The binder covers a largely aromatic and hydrophobic surface on the SOUL heme-binding protein of a Flavobacteriaceae bacterium. One part of this surface is a loop in which tyrosines and a phenylalanine flank a lysine. The other is a nonpolar patch built mainly from helix and strand residues. All structures and binding effects described here are computational predictions, not measurements.

Target sequence: MLFHFILMTFIMAQSYQTQPYELISVHQDVEIRYYPSAMKVKVSGPLRNNGNFNALFRYISGDNDSREKIAMTTPVYMKTQDDVQTMEFVLPEKYLESAPQPSANGVKVYQSEQAYFAAIRYSGYSNESKVMGAKQNLFSVLNKEQIEIMGDILVLSYDSPYKFYNRRNEVMVKVKPVDLEKP

Starting design, a 90-residue minibinder: NDLTEEEMEELDEEAEEAMIELHKLVMKKIAEKNGLEFDDEFGPFFDFGEFPGNLDAWVKEHKKKVDFDNDPELMEALEEVQKLLKEMFQ

The binder's first helix lies along target loop residues S160 to N166, and its third helix touches target F164. A binder loop places F46 and F48 against the patch around target F53 and V76. Each trial mutates the template, the best design so far, and is compared with it.

## Trial 1: E17K

Binder E17, in helix 1, only grazes target M12. The E17K variant is predicted to bind about as well as the template, which is retained. K17 has no stable contact with the target, so the position is probably too peripheral for its charge to matter.

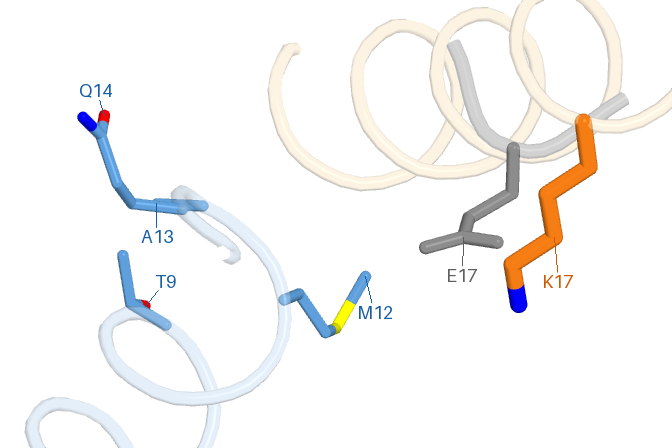
E17K near target T9, M12, A13 and Q14, with the old side chain gray, the new one orange and target residues blue. Here and below, any dashes link polar atoms that lie close in one sampled model; the discussion ignores those that don't recur across predictions.

## Trial 2: I20K

The mutation I20K replaces a helix 1 isoleucine that rests on target Y162. The predicted outcome for binding is essentially no change, and the template stands. K20 still lies against Y162, suggesting that the hydrocarbon part of lysine can substitute for isoleucine here.

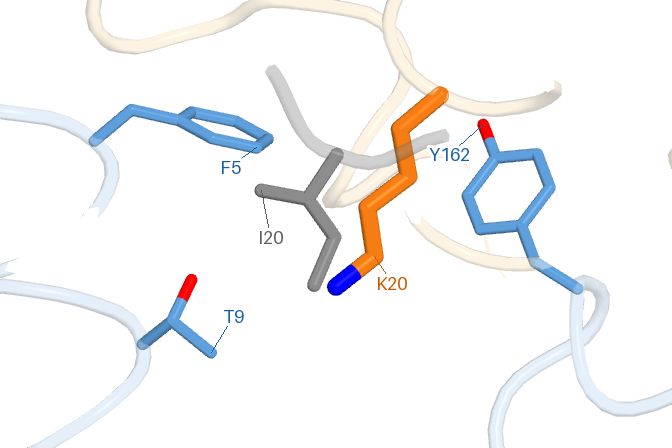
I20K with target F5, T9 and Y162.

## Trial 3: E5R/F48L

Binder E5, in helix 1, touches and hydrogen-bonds to target Y165, while loop residue F48 sits against target F53, V76, M78, M87 and S157. When E5R/F48L is applied, binding is expected to weaken greatly, so neither mutation is kept. The variant cannot be placed reliably on the target. Leucine may underfill the nonpolar patch, or arginine may disrupt the bond to Y165, but the two effects cannot be separated.

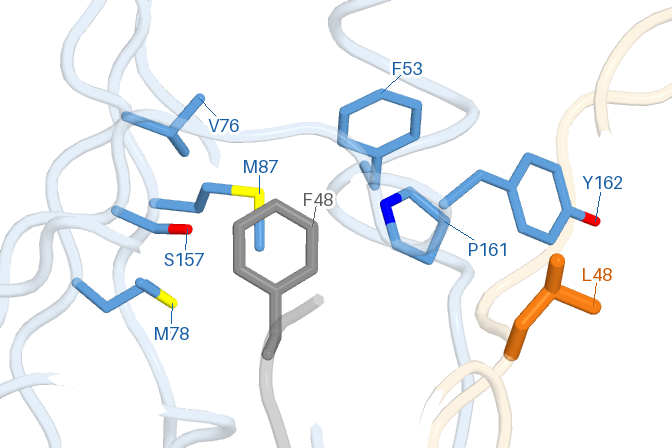
F48L, laid onto the earlier design's pose, with target F53, V76, M78, M87 and S157.

## Trial 4: M8V/D12M

In helix 1, binder M8 leans on target Y165. Binder D12 forms a salt bridge with target K163, lies against F164 and Y165, and hydrogen-bonds to their backbone. With M8V/D12M in place, predicted binding falls steeply, and the template is unchanged. No dependable model of the complex emerges. Methionine cannot reproduce the polar bonds of aspartate, which is a plausible cause, although the shorter valine may contribute.

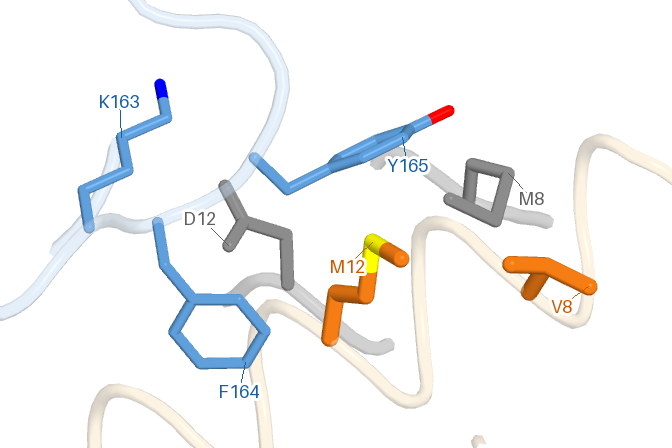
M8V/D12M beside target K163, F164 and Y165.

## Trial 5: E5K/E9K

Binder E5 and E9, a turn apart in helix 1, both touch target Y165. E9 also forms a salt bridge with target K163 and a hydrogen bond with N166. Upon E5K/E9K, the complex is predicted to form far less readily, and the pair is discarded. The binding geometry becomes uncertain. Two new positive charges near target K163 probably turn attraction into repulsion, though neither is tested alone.

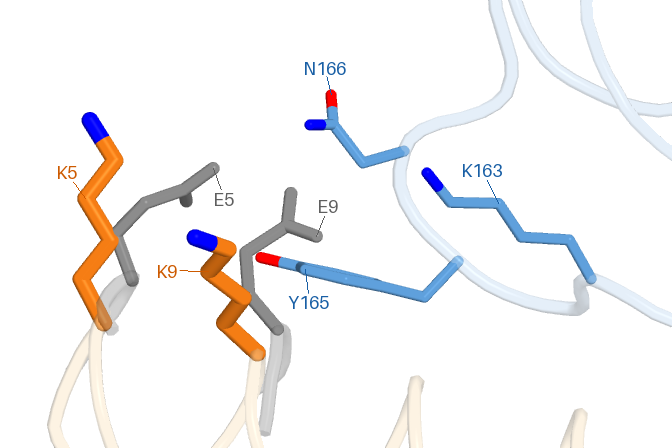
E5K/E9K beside target K163, Y165 and N166.

## Trial 6: E13M/E17K

In helix 1, binder E13 has no lasting target contact, and E17 just reaches target M12. E13M/E17K yields a binder expected to grip about as firmly as the template, which stays in use. The binder shifts, but neither new side chain engages the target. These glutamates appear to contribute little to the interface.

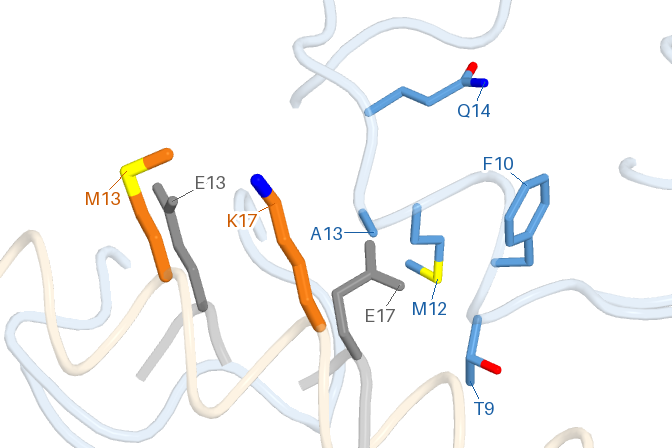
E13M/E17K near target T9, F10, M12, A13 and Q14.

## Trial 7: E5V/D12E

Binder E5 hydrogen-bonds to target Y165, and binder D12 engages target K163 and the adjoining backbone. The E5V/D12E variant is predicted to bind much less avidly than the template and is set aside. Its placement on the target is unresolved. Glutamate preserves the charge of aspartate but adds a methylene group, which may misalign the backbone hydrogen bonds. Losing the bond from E5 could also be responsible.

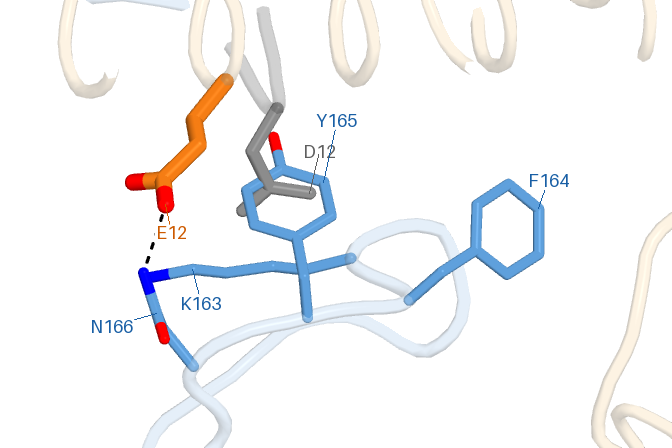
D12E with target K163, F164, Y165 and N166.

## Trial 8: F89Y

The mutation F89Y adds a hydroxyl to a helix 3 ring that contacts target F164. The predicted outcome is a decline in binding, so F89 stays. The modelled complex is too uncertain to show new contacts. One possibility is that the hydroxyl enters a nonpolar environment without a hydrogen-bonding partner.

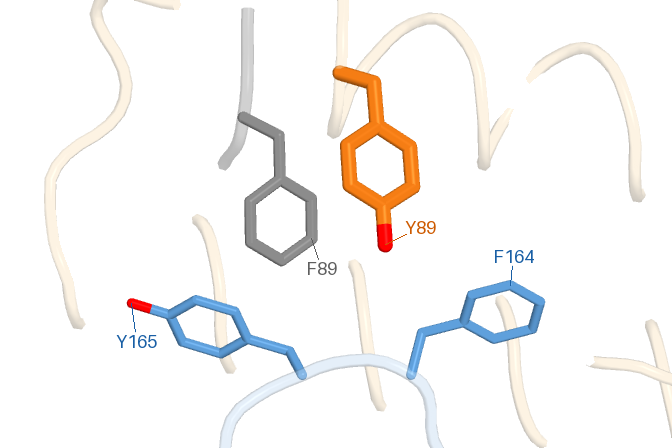
F89Y with target F164 and Y165.

## Trial 9: D47G

Binder loop residue D47 brushes target P161. When D47G is applied, binding is expected to strengthen, and this variant becomes the template.

G47 itself makes only light contact with target P161 and Y162, but the binder settles differently. Binder P44 gains contact with target Y16, and binder F45 with target F53 and M72, while binder F46 leaves F53. Glycine allows backbone angles that other residues disfavor, so it may help by letting its neighbors fit the nonpolar patch.

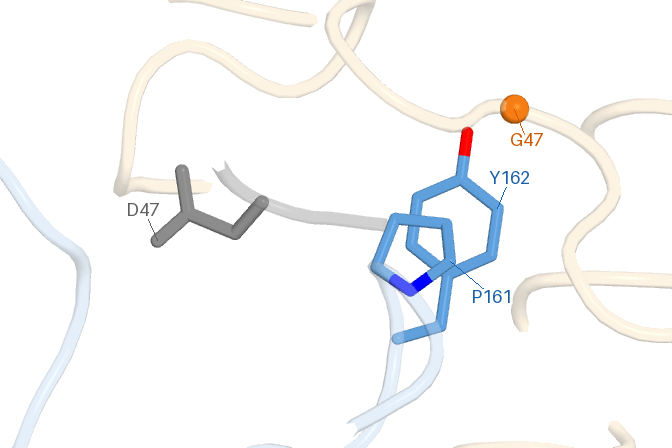
D47G near target P161 and Y162, with the old binder laid onto the new pose.

## Trial 10: F45L

In the new template, binder loop residue F45 contacts target Y16, F53, M72, T74, Y158, D159 and S160. With F45L in place, computed binding falls, and phenylalanine is retained. The binder moves and L45 finds no stable partner. Binder P44 also loses target Y16, and binder F48 loses target M87. The broad aromatic ring probably helps seat the whole loop.

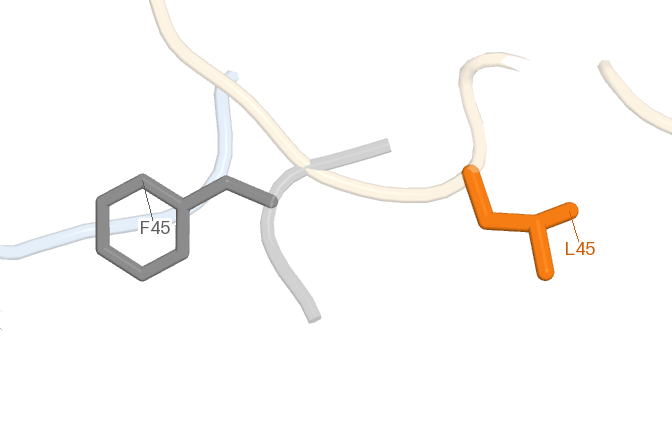
F45L, with the old binder laid onto the new pose and no target residue close enough to draw.

## Trial 11: D12S/G49V

Binder D12 bonds to target K163, F164 and Y165, whereas loop residue G49 skims target N50. Upon D12S/G49V, the complex is expected to form less readily, and the template stands.

S12 keeps only a hydrogen bond to the backbone of target Y165. The binder shifts, breaking the salt bridge from its E9 and parting its F45 from target M72 and T74. New contacts from binder E16, F46 and F48 apparently do not compensate. Lost charge pairing with target K163 is a likely cause, although valine may also constrain the loop.

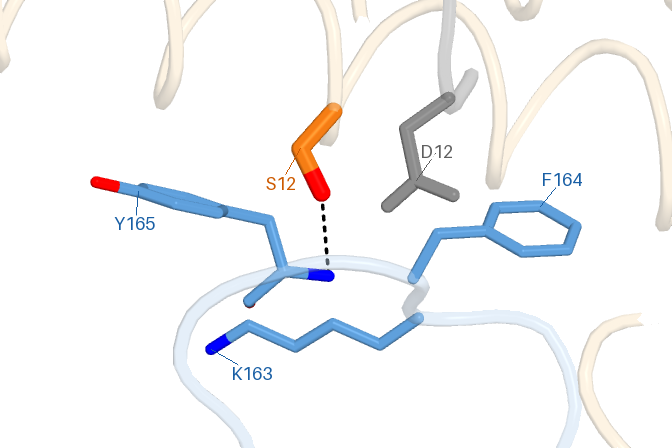
D12S with target K163, F164 and Y165.

## Trial 12: P44L

Binder loop residue P44 nestles against target Y16, F57 and M72. P44L yields a binder predicted to grip less firmly than the template, so proline stays. L44 makes no sustained contact. In the shifted complex, binder E50 reaches target N50, and binder F45 trades target M72, T74 and D159 for F57. Proline's rigid ring may help position the neighboring phenylalanine.

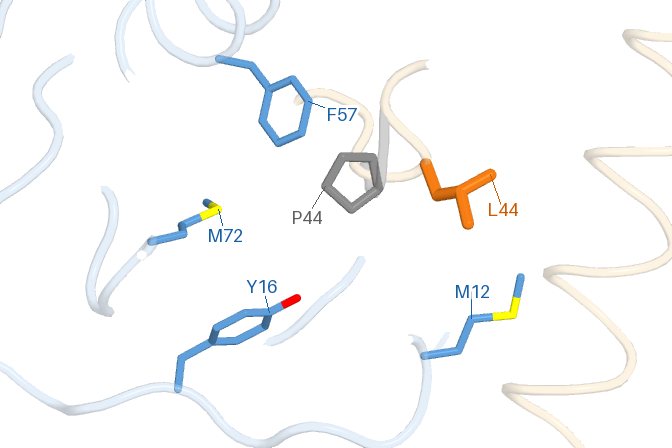
P44L with target M12, Y16, F57 and M72.

## Trial 13: E13K/P44L

Binder E13 has no steady partner, while P44 touches target Y16, F57 and M72. The E13K/P44L variant is predicted to bind less avidly than the template and is not adopted. K13 remains unengaged, and L44 only grazes target Y162. As the binder shifts, its F45 again loses target T74 and D159. Because P44L alone also lowers predicted binding, it probably explains this result.

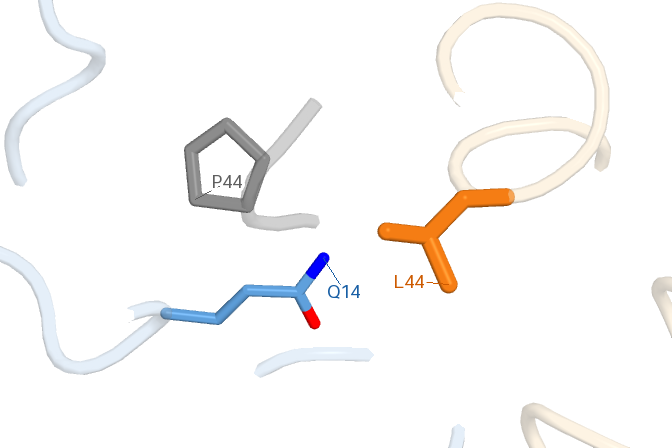
P44L near target Q14, with the old binder laid onto the new pose.

## Trial 14: D12S

The mutation D12S, now made alone, replaces the aspartate that bonds to target K163 and the backbone of F164 and Y165. The computed outcome is a decline in binding, and D12 is kept. S12 touches Y165 but makes none of those bonds, while binder E16 gains contact with K163. Serine is probably too short, and lacks the charge, to do aspartate's job. The decline in trial 11 therefore need not depend on G49V.

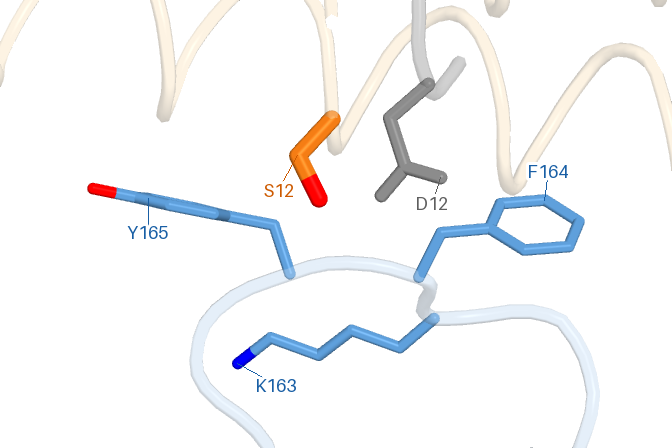
D12S beside target K163, F164 and Y165.

## Trial 15: F51L

Binder loop residue F51 lies among the rings of target Y125, Y162 and F164. When F51L is applied, binding is expected to weaken sharply, so the template remains. L51 holds no stable contact in this model, and binder F45 loses target T74. Leucine is hydrophobic but has no flat ring, and so may fit an aromatic cluster less well.

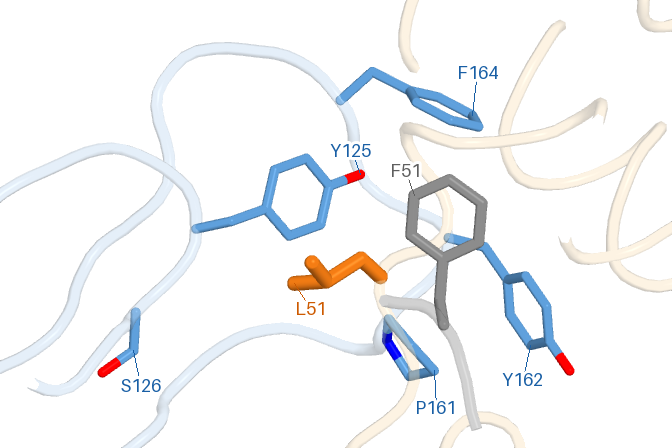
F51L with target Y125, S126, P161, Y162 and F164.

## Trial 16: M8E

Binder M8, in helix 1, rests on target Y165. With M8E in place, predicted binding falls greatly, and the mutation is dropped. No trustworthy bound arrangement is found. A carboxylate is probably a poor replacement for a nonpolar side chain against the tyrosine ring, even though acidic residues suit nearby positions.

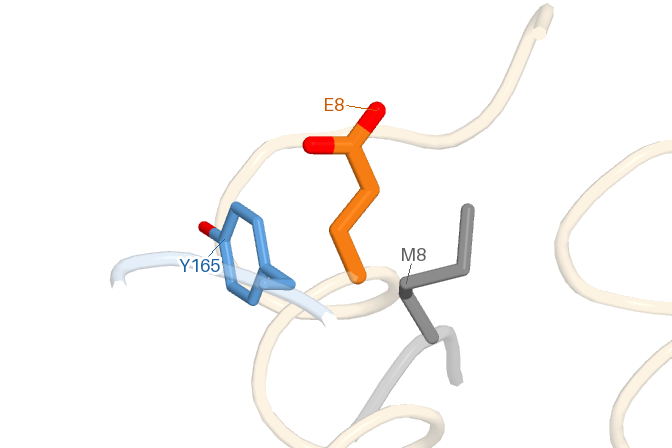
M8E beside target Y165.

## Trial 17: F48W/P52N

In the binder loop, F48 contacts target F53, V76, M78 and M87, while P52 has no persistent contact. Upon F48W/P52N, the complex is predicted to form more readily, and both mutations join D47G in the template.

W48 keeps the same partners and adds target S157, and N52 lightly touches target Y125. The backbone of binder G47 gains a hydrogen bond to target Y162. Meanwhile, binder E41 loses its salt bridge to target K69, and binder F45 and F51 lose target T74 and Y125, respectively. The larger ring may fill the patch better, or removing proline may relax the loop. Neither mutation can be credited separately.

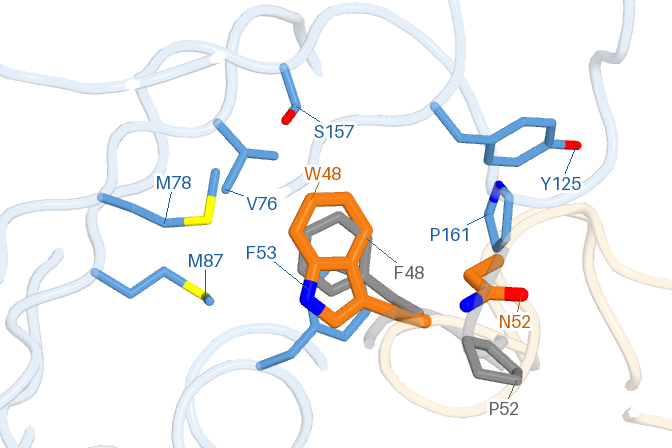
F48W/P52N with target F53, V76, M78, M87, Y125, S157 and P161.

## Trial 18: F45D/F51L

Binder F45 now lies against target Y16, F53, M72 and S160, and binder F51 against target Y162 and F164. F45D/F51L yields a binder expected to grip far less firmly than the template, which is retained.

The binder shifts, D45 merely brushes target N54, and the G47 hydrogen bond disappears. L51 does contact target P161, Y162 and F164 this time. A charged aspartate probably suits the nonpolar patch poorly, but F51L was costly alone in the earlier template, so both may contribute.

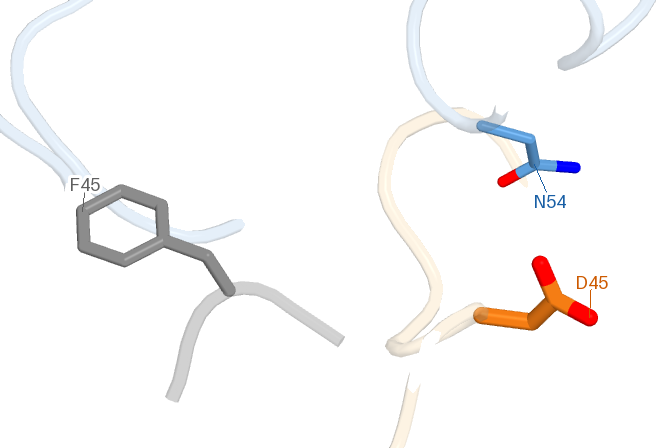
F45D near target N54, with the old binder laid onto the new pose.

## The final design and what the target favors

The best design is D47G/F48W/P52N, from trial 17. It is predicted to bind far better than the starting design, with moderate confidence in the modelled interface.

Final sequence: NDLTEEEMEELDEEAEEAMIELHKLVMKKIAEKNGLEFDDEFGPFFGWGEFNGNLDAWVKEHKKKVDFDNDPELMEALEEVQKLLKEMFQ

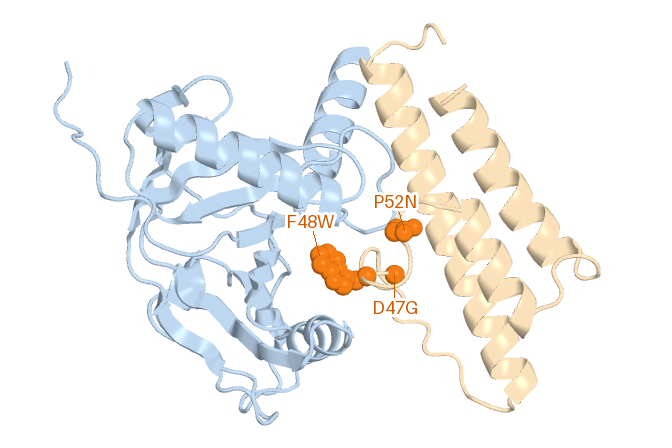
The final complex, with the target pale blue, the binder pale orange and the changes D47G/F48W/P52N as orange spheres.

Along target loop residues Y162 to N166, the predictions favor a mix of acidic and nonpolar side chains. Binder D12 and E9 pair with target K163, and D12 also bonds to the loop backbone. Binder E5 and M8 meet target Y165, and binder F89 meets target F164. Single mutations support aspartate at 12, methionine at 8 and phenylalanine at 89, whereas the case for E5 and E9 rests on paired mutations.

In the binder loop, the predictions favor aromatic rings: F45 and W48 on the patch around target F53, and F51 against target Y162 and F164. Proline at 44 and glycine at 47 appear to help position them. W48 is supported only together with N52.

Binder positions 13, 17 and 20 seem tolerant of the substitutions tried. The predictions argue against positive charges facing target K163, acidic side chains at nonpolar contacts, a hydroxyl on binder F89, and leucine in place of P44 or the loop's aromatic anchors.